# Antibody Fv variants against hydroxyacylglutathione hydrolase GloC

The target is hydroxyacylglutathione hydrolase GloC from Clostridiaceae: MKMSVIQAGAYMTNCYMIIDENTNESIVIDPGDAPDALLKAFKATKTKLSFILLTHGHADHTAAVSEFKKEFGVDVYMNEDDSKLINSGEYMFGTTSENATKCVSDGDELQFGDIKIKCIKTPGHTPGGMCYLIGNCLFSGDTLFNSSIGRTDFPGGNFQTLIDAIKNKLMKLDENIVVYPGHGEKTTIGYEKTHNPFI

The starting Fv, numbered sequentially along each chain, is: VH: QVQLVQSGAEVKKPGASVKVSCKASGYTFTNYYMNWMRQAPGQGLEWMGWILAYTDKTTYADKFQGRVTFTLDTSISTAYMELSRLRSDDTAVYYCARGILGRPGGNIIDIWGQGTLVTVSS VL: DVVMTQSPLSLPVTLGQPASISCRSSQSFLNSYEDKFLHWYLQKPGQSPQLLIYELSNRASGVPDRFSGSGSGTDFTLKISRVEAEDVGVYYCMQMRDHHATFGQGTKLEIK

All structures and binding effects are computational predictions, not experimental measurements.

(1) The predicted effect of heavy-chain L101I on binding, judged against the starting design, is an improvement. This CDR-H3 residue keeps its contacts with target R151 and F198 and adds F159, suggesting that isoleucine's branching better suits the aromatic patch. Contacts also shift elsewhere, notably toward target A10. The variant becomes the current lead.

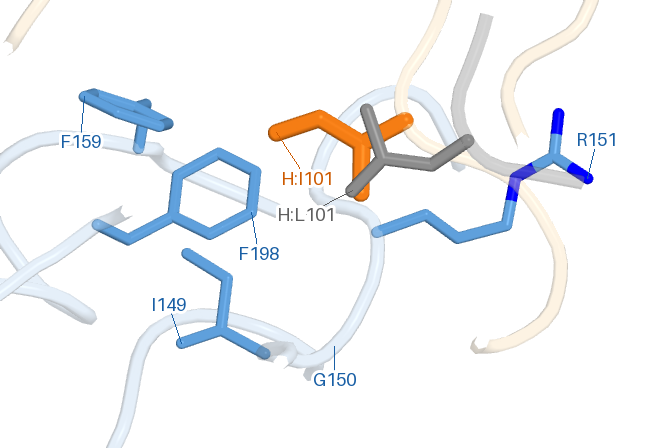
Heavy-chain L101I (old side chain gray, new orange) with target R151, F159 and F198 (blue). Only one of the repeated predictions is pictured each time, with dashes for its possible hydrogen bonds; the discussion ignores those that don't recur across predictions.

(2) Heavy-chain I101W + light-chain S32A + light-chain Y33N severely compromises predicted affinity. The tryptophan hydrogen-bonds to the backbone of target I149 and G150, but the pose shifts. The alanine loses serine's hydrogen bonds to target G9 and A10, while the asparagine exchanges M12 and H183 for Q7 and G184. No single mutation can be blamed.

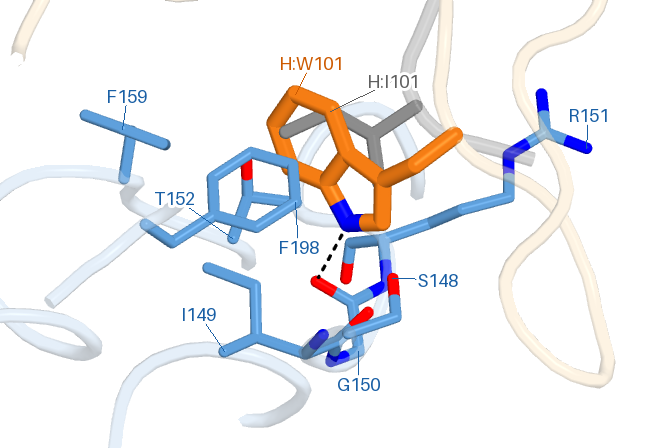
Heavy-chain I101W with target I149, G150, R151, F159 and F198.

(3) Checked in silico, heavy-chain L52F looks like an upgrade. This CDR-H2 side chain now lies against target F159 and F198 instead of P197 and F198, and an aromatic ring plausibly complements the two phenylalanines better than leucine does. The mutation is carried forward.

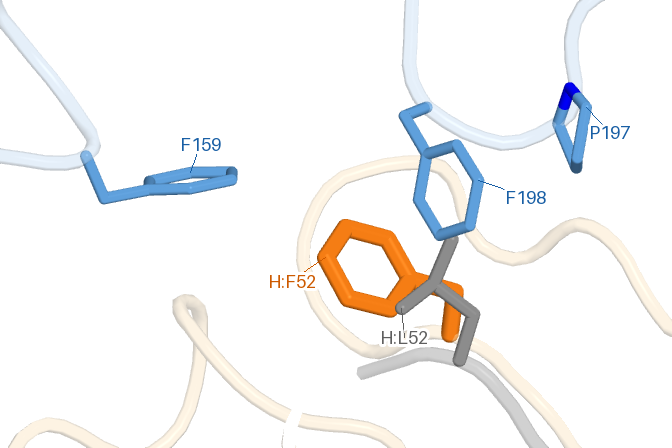
Heavy-chain L52F with target F159, P197 and F198.

(4) It would seem that heavy-chain R103V + light-chain S32G leaves predicted affinity higher. Valine preserves the contact with target Y11 and removes a positive charge near target R151, probably relieving repulsion. Glycine gives up a hydrogen bond to the backbone of target A10. Their contributions cannot be separated, and both enter the current lead.

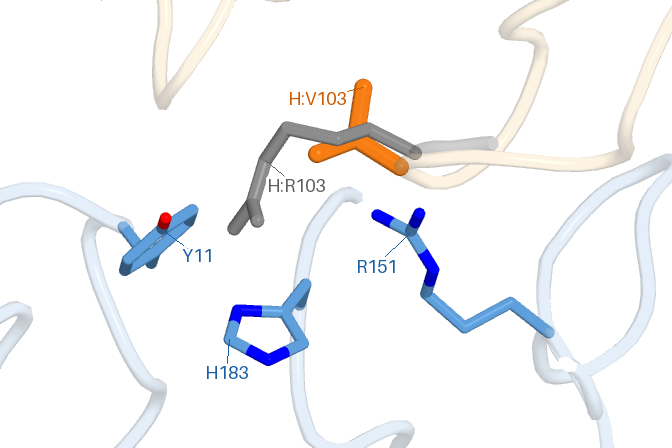
Heavy-chain R103V with target Y11, R151 and H183.

(5) The computed effect of heavy-chain Y33P + G105N on binding is a reduction. Proline in CDR-H1 only grazes target F198, where tyrosine rested, and position 105 loses its backbone hydrogen bond to target S148. Either loss may matter, and neither mutation is kept.

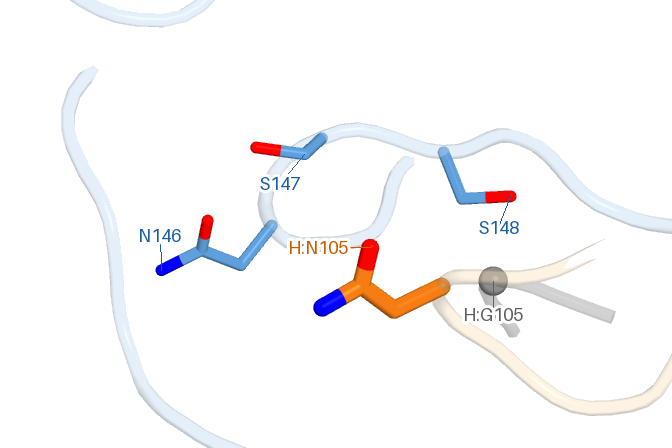
Heavy-chain G105N with target N146, S147 and S148.

(6) Heavy-chain N31Y + Y33P + I101L roughly preserves predicted affinity. Tyrosine maintains the contact with target F159, proline again scarcely reaches F198, and leucine loses I149 but forms a backbone hydrogen bond to R151. New packing of heavy-chain W50 against target P197 and F198 may offset the losses. The current lead stands.

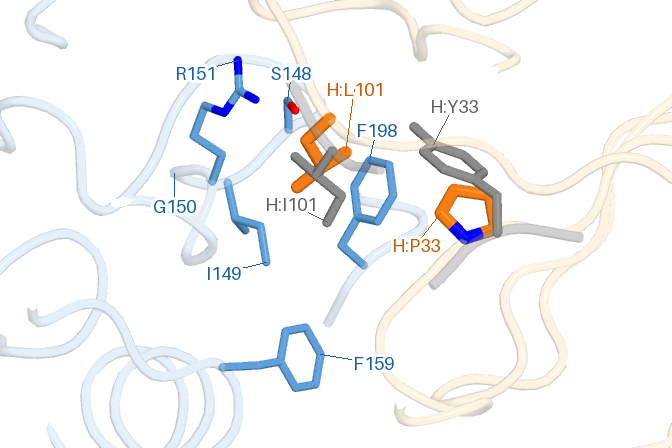
Heavy-chain I101L + Y33P with target I149, R151, F159 and F198.

(7) In silico, heavy-chain N31W + heavy-chain Y33A + light-chain H100R looks like a step up. The broad tryptophan ring spans target N158 and F159. Alanine relinquishes target F198, while heavy-chain W50 settles against P197 and F198, perhaps using the vacated space. The arginine makes no persistent target contact. All three are carried forward, with none individually credited.

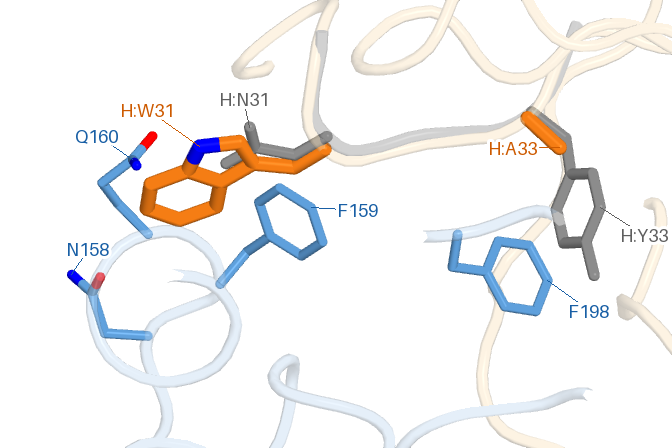
Heavy-chain N31W + Y33A with target N158, F159, Q160 and F198.

(8) Light-chain G32F + K36F appears to leave modelled affinity far lower. The new CDR-L1 rings meet target A10, Y11 and M12, but lysine's hydrogen bond to the A10 backbone disappears, and light-chain Y33 loses target M12. Added hydrophobic bulk seems a poor substitute for these interactions.

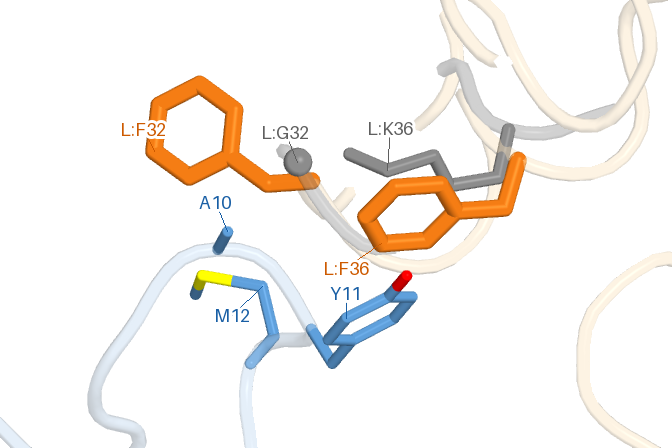
Light-chain G32F + K36F with target A10, Y11 and M12.

(9) The expected effect of heavy-chain I101L on binding, judged against the current lead, is a reduction. Leucine retains target I149 and F198 but trades F159 for R151. This reversal of trial 1 supports the inference that isoleucine fits the hydrophobic patch better.

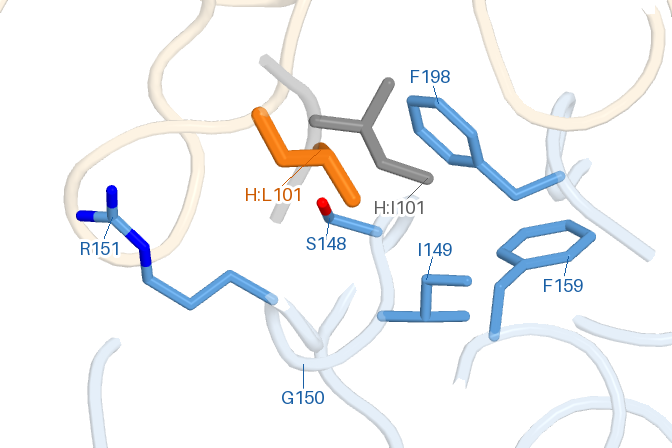
Heavy-chain I101L with target I149, R151, F159 and F198.

(10) The light-chain H99A mutation weakens predicted affinity. The CDR-L3 histidine hydrogen-bonds to the backbone of target S147 and rests against P197 and F198. Alanine sustains none of these contacts, presumably because a methyl group has neither the reach nor the polarity.

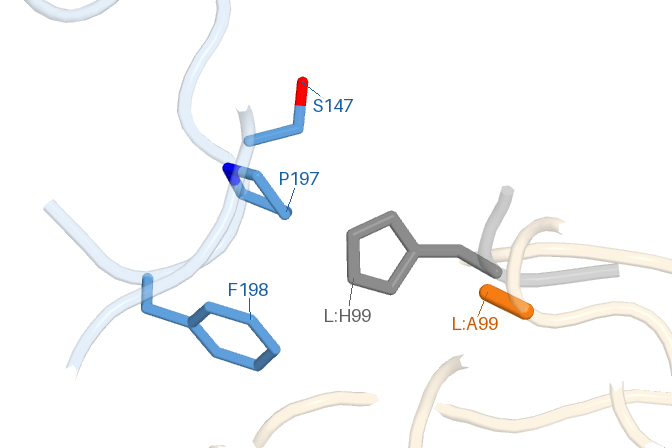
Light-chain H99A with target S147, P197 and F198.

(11) Assessed computationally, light-chain Y33H looks like a major downgrade. Tyrosine lies against target M12 and H183, whereas the smaller, more polar histidine meets G184 instead. Heavy-chain P104 and light-chain E55 also lose their packing against target Y11, so the tyrosine may help organize this region.

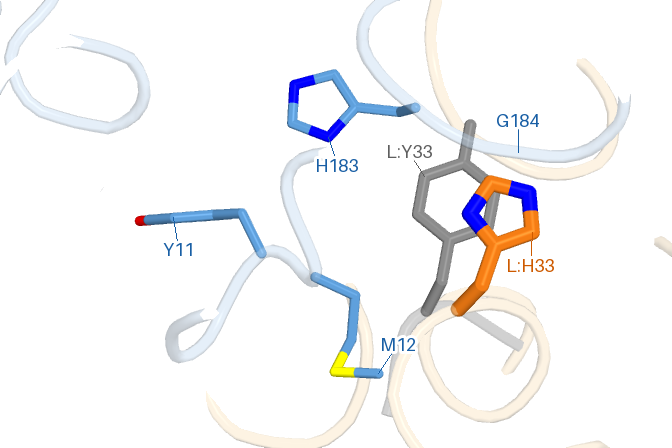
Light-chain Y33H with target Y11, M12, H183 and G184.

(12) It would seem that heavy-chain G106N leaves predicted affinity about where it was. Glycine only brushes target F198 and asparagine finds no lasting partner, consistent with a peripheral position in CDR-H3. The mutation is not retained.

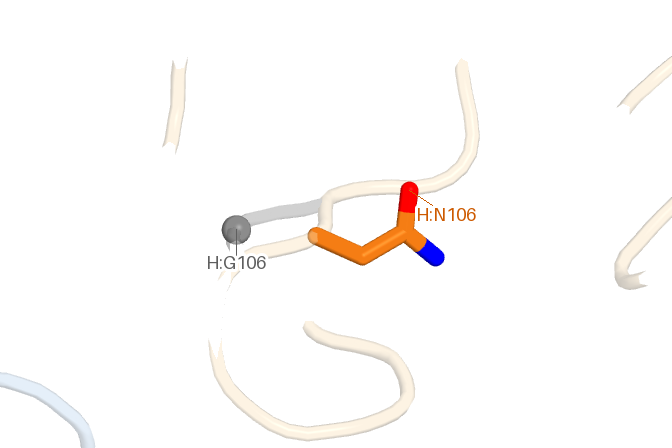
Heavy-chain G106N, with no target residue near enough to be drawn.

(13) The modelled effect of heavy-chain F52Y + G102Q on binding is a large reduction. Tyrosine keeps target F159 and F198, and glutamine adds a backbone hydrogen bond to S148, so the direct contacts do not explain the result. A hydroxyl in a hydrophobic patch may be costly, or replacing glycine may distort CDR-H3, where I101 loses its contact with target F159.

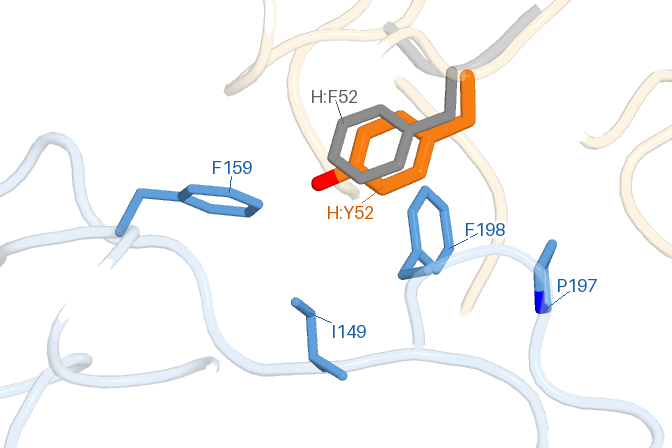
Heavy-chain F52Y with target I149, F159, P197 and F198.

(14) Heavy-chain I101L + heavy-chain G105N + light-chain K36R compromises computed affinity. Leucine again loses target F159, asparagine hydrogen-bonds to the N146 backbone, and arginine keeps Y11 but lacks lysine's bond to A10. Since the leucine alone is unfavorable in trial 9, the effects of the other two remain uncertain.

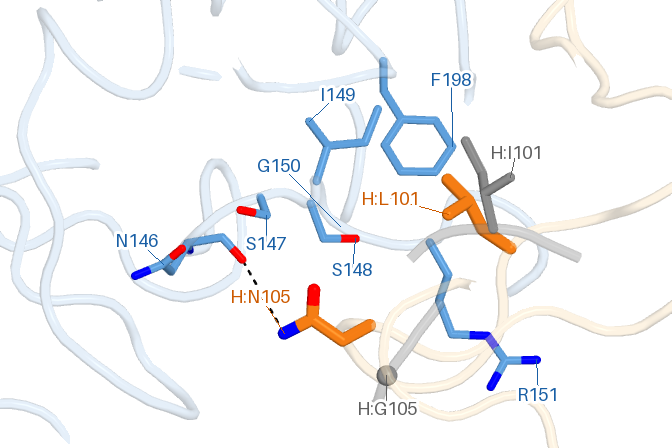
Heavy-chain I101L + G105N with target N146, I149, R151 and F198.

(15) Checked in silico, light-chain Y33W + K36I looks like a downgrade. Tryptophan retains target M12 and H183 and adds Y11. Isoleucine also touches target Y11, but its side chain cannot hydrogen-bond to the A10 backbone. That loss recurs in trials 8 and 14 and may contribute, although no trial isolates it.

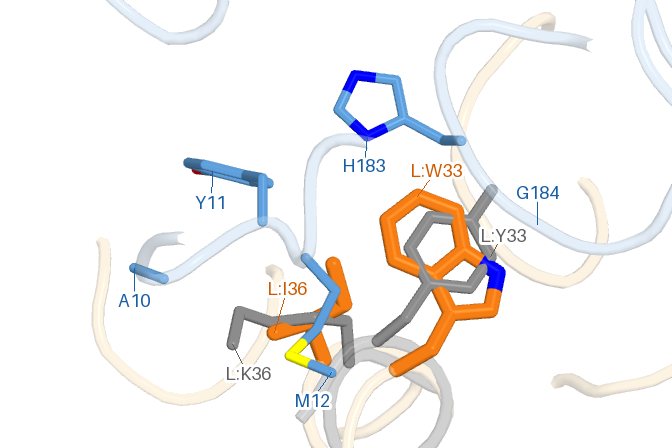
Light-chain Y33W + K36I with target A10, Y11, M12 and H183.

The best design is that of trial 7, predicted to bind far better than the start. It carries heavy-chain N31W + Y33A + L52F + L101I + R103V and light-chain S32G + H100R.

Its sequence is: VH: QVQLVQSGAEVKKPGASVKVSCKASGYTFTWYAMNWMRQAPGQGLEWMGWIFAYTDKTTYADKFQGRVTFTLDTSISTAYMELSRLRSDDTAVYYCARGIIGVPGGNIIDIWGQGTLVTVSS VL: DVVMTQSPLSLPVTLGQPASISCRSSQSFLNGYEDKFLHWYLQKPGQSPQLLIYELSNRASGVPDRFSGSGSGTDFTLKISRVEAEDVGVYYCMQMRDHRATFGQGTKLEIK

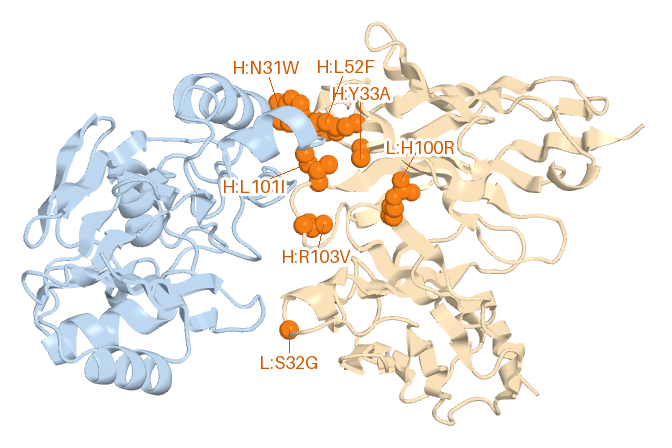
The final complex, with the target pale blue, the binder pale orange and side chains that differ from the start as orange spheres.

The predictions favor close hydrophobic packing around target F159 and F198. Heavy-chain F52 and I101 have the clearest support, each outperforming leucine. Heavy-chain W31, W50 and Y54 extend this surface, while heavy-chain T55 and K57 hydrogen-bond to the nearby target backbone. In the light chain, the predictions favor tyrosine at 33, against target M12 and H183, and histidine at 99, bridging target S147, P197 and F198.

Preferences for tryptophan at heavy-chain 31, an uncharged residue at heavy-chain 103 near target R151, and lysine at light-chain 36 rest only on combined mutations. The computed outcomes argue against shrinking light-chain Y33 or H99, introducing phenylalanines together at light-chain 32 and 36, and pairing heavy-chain F52Y with G102Q.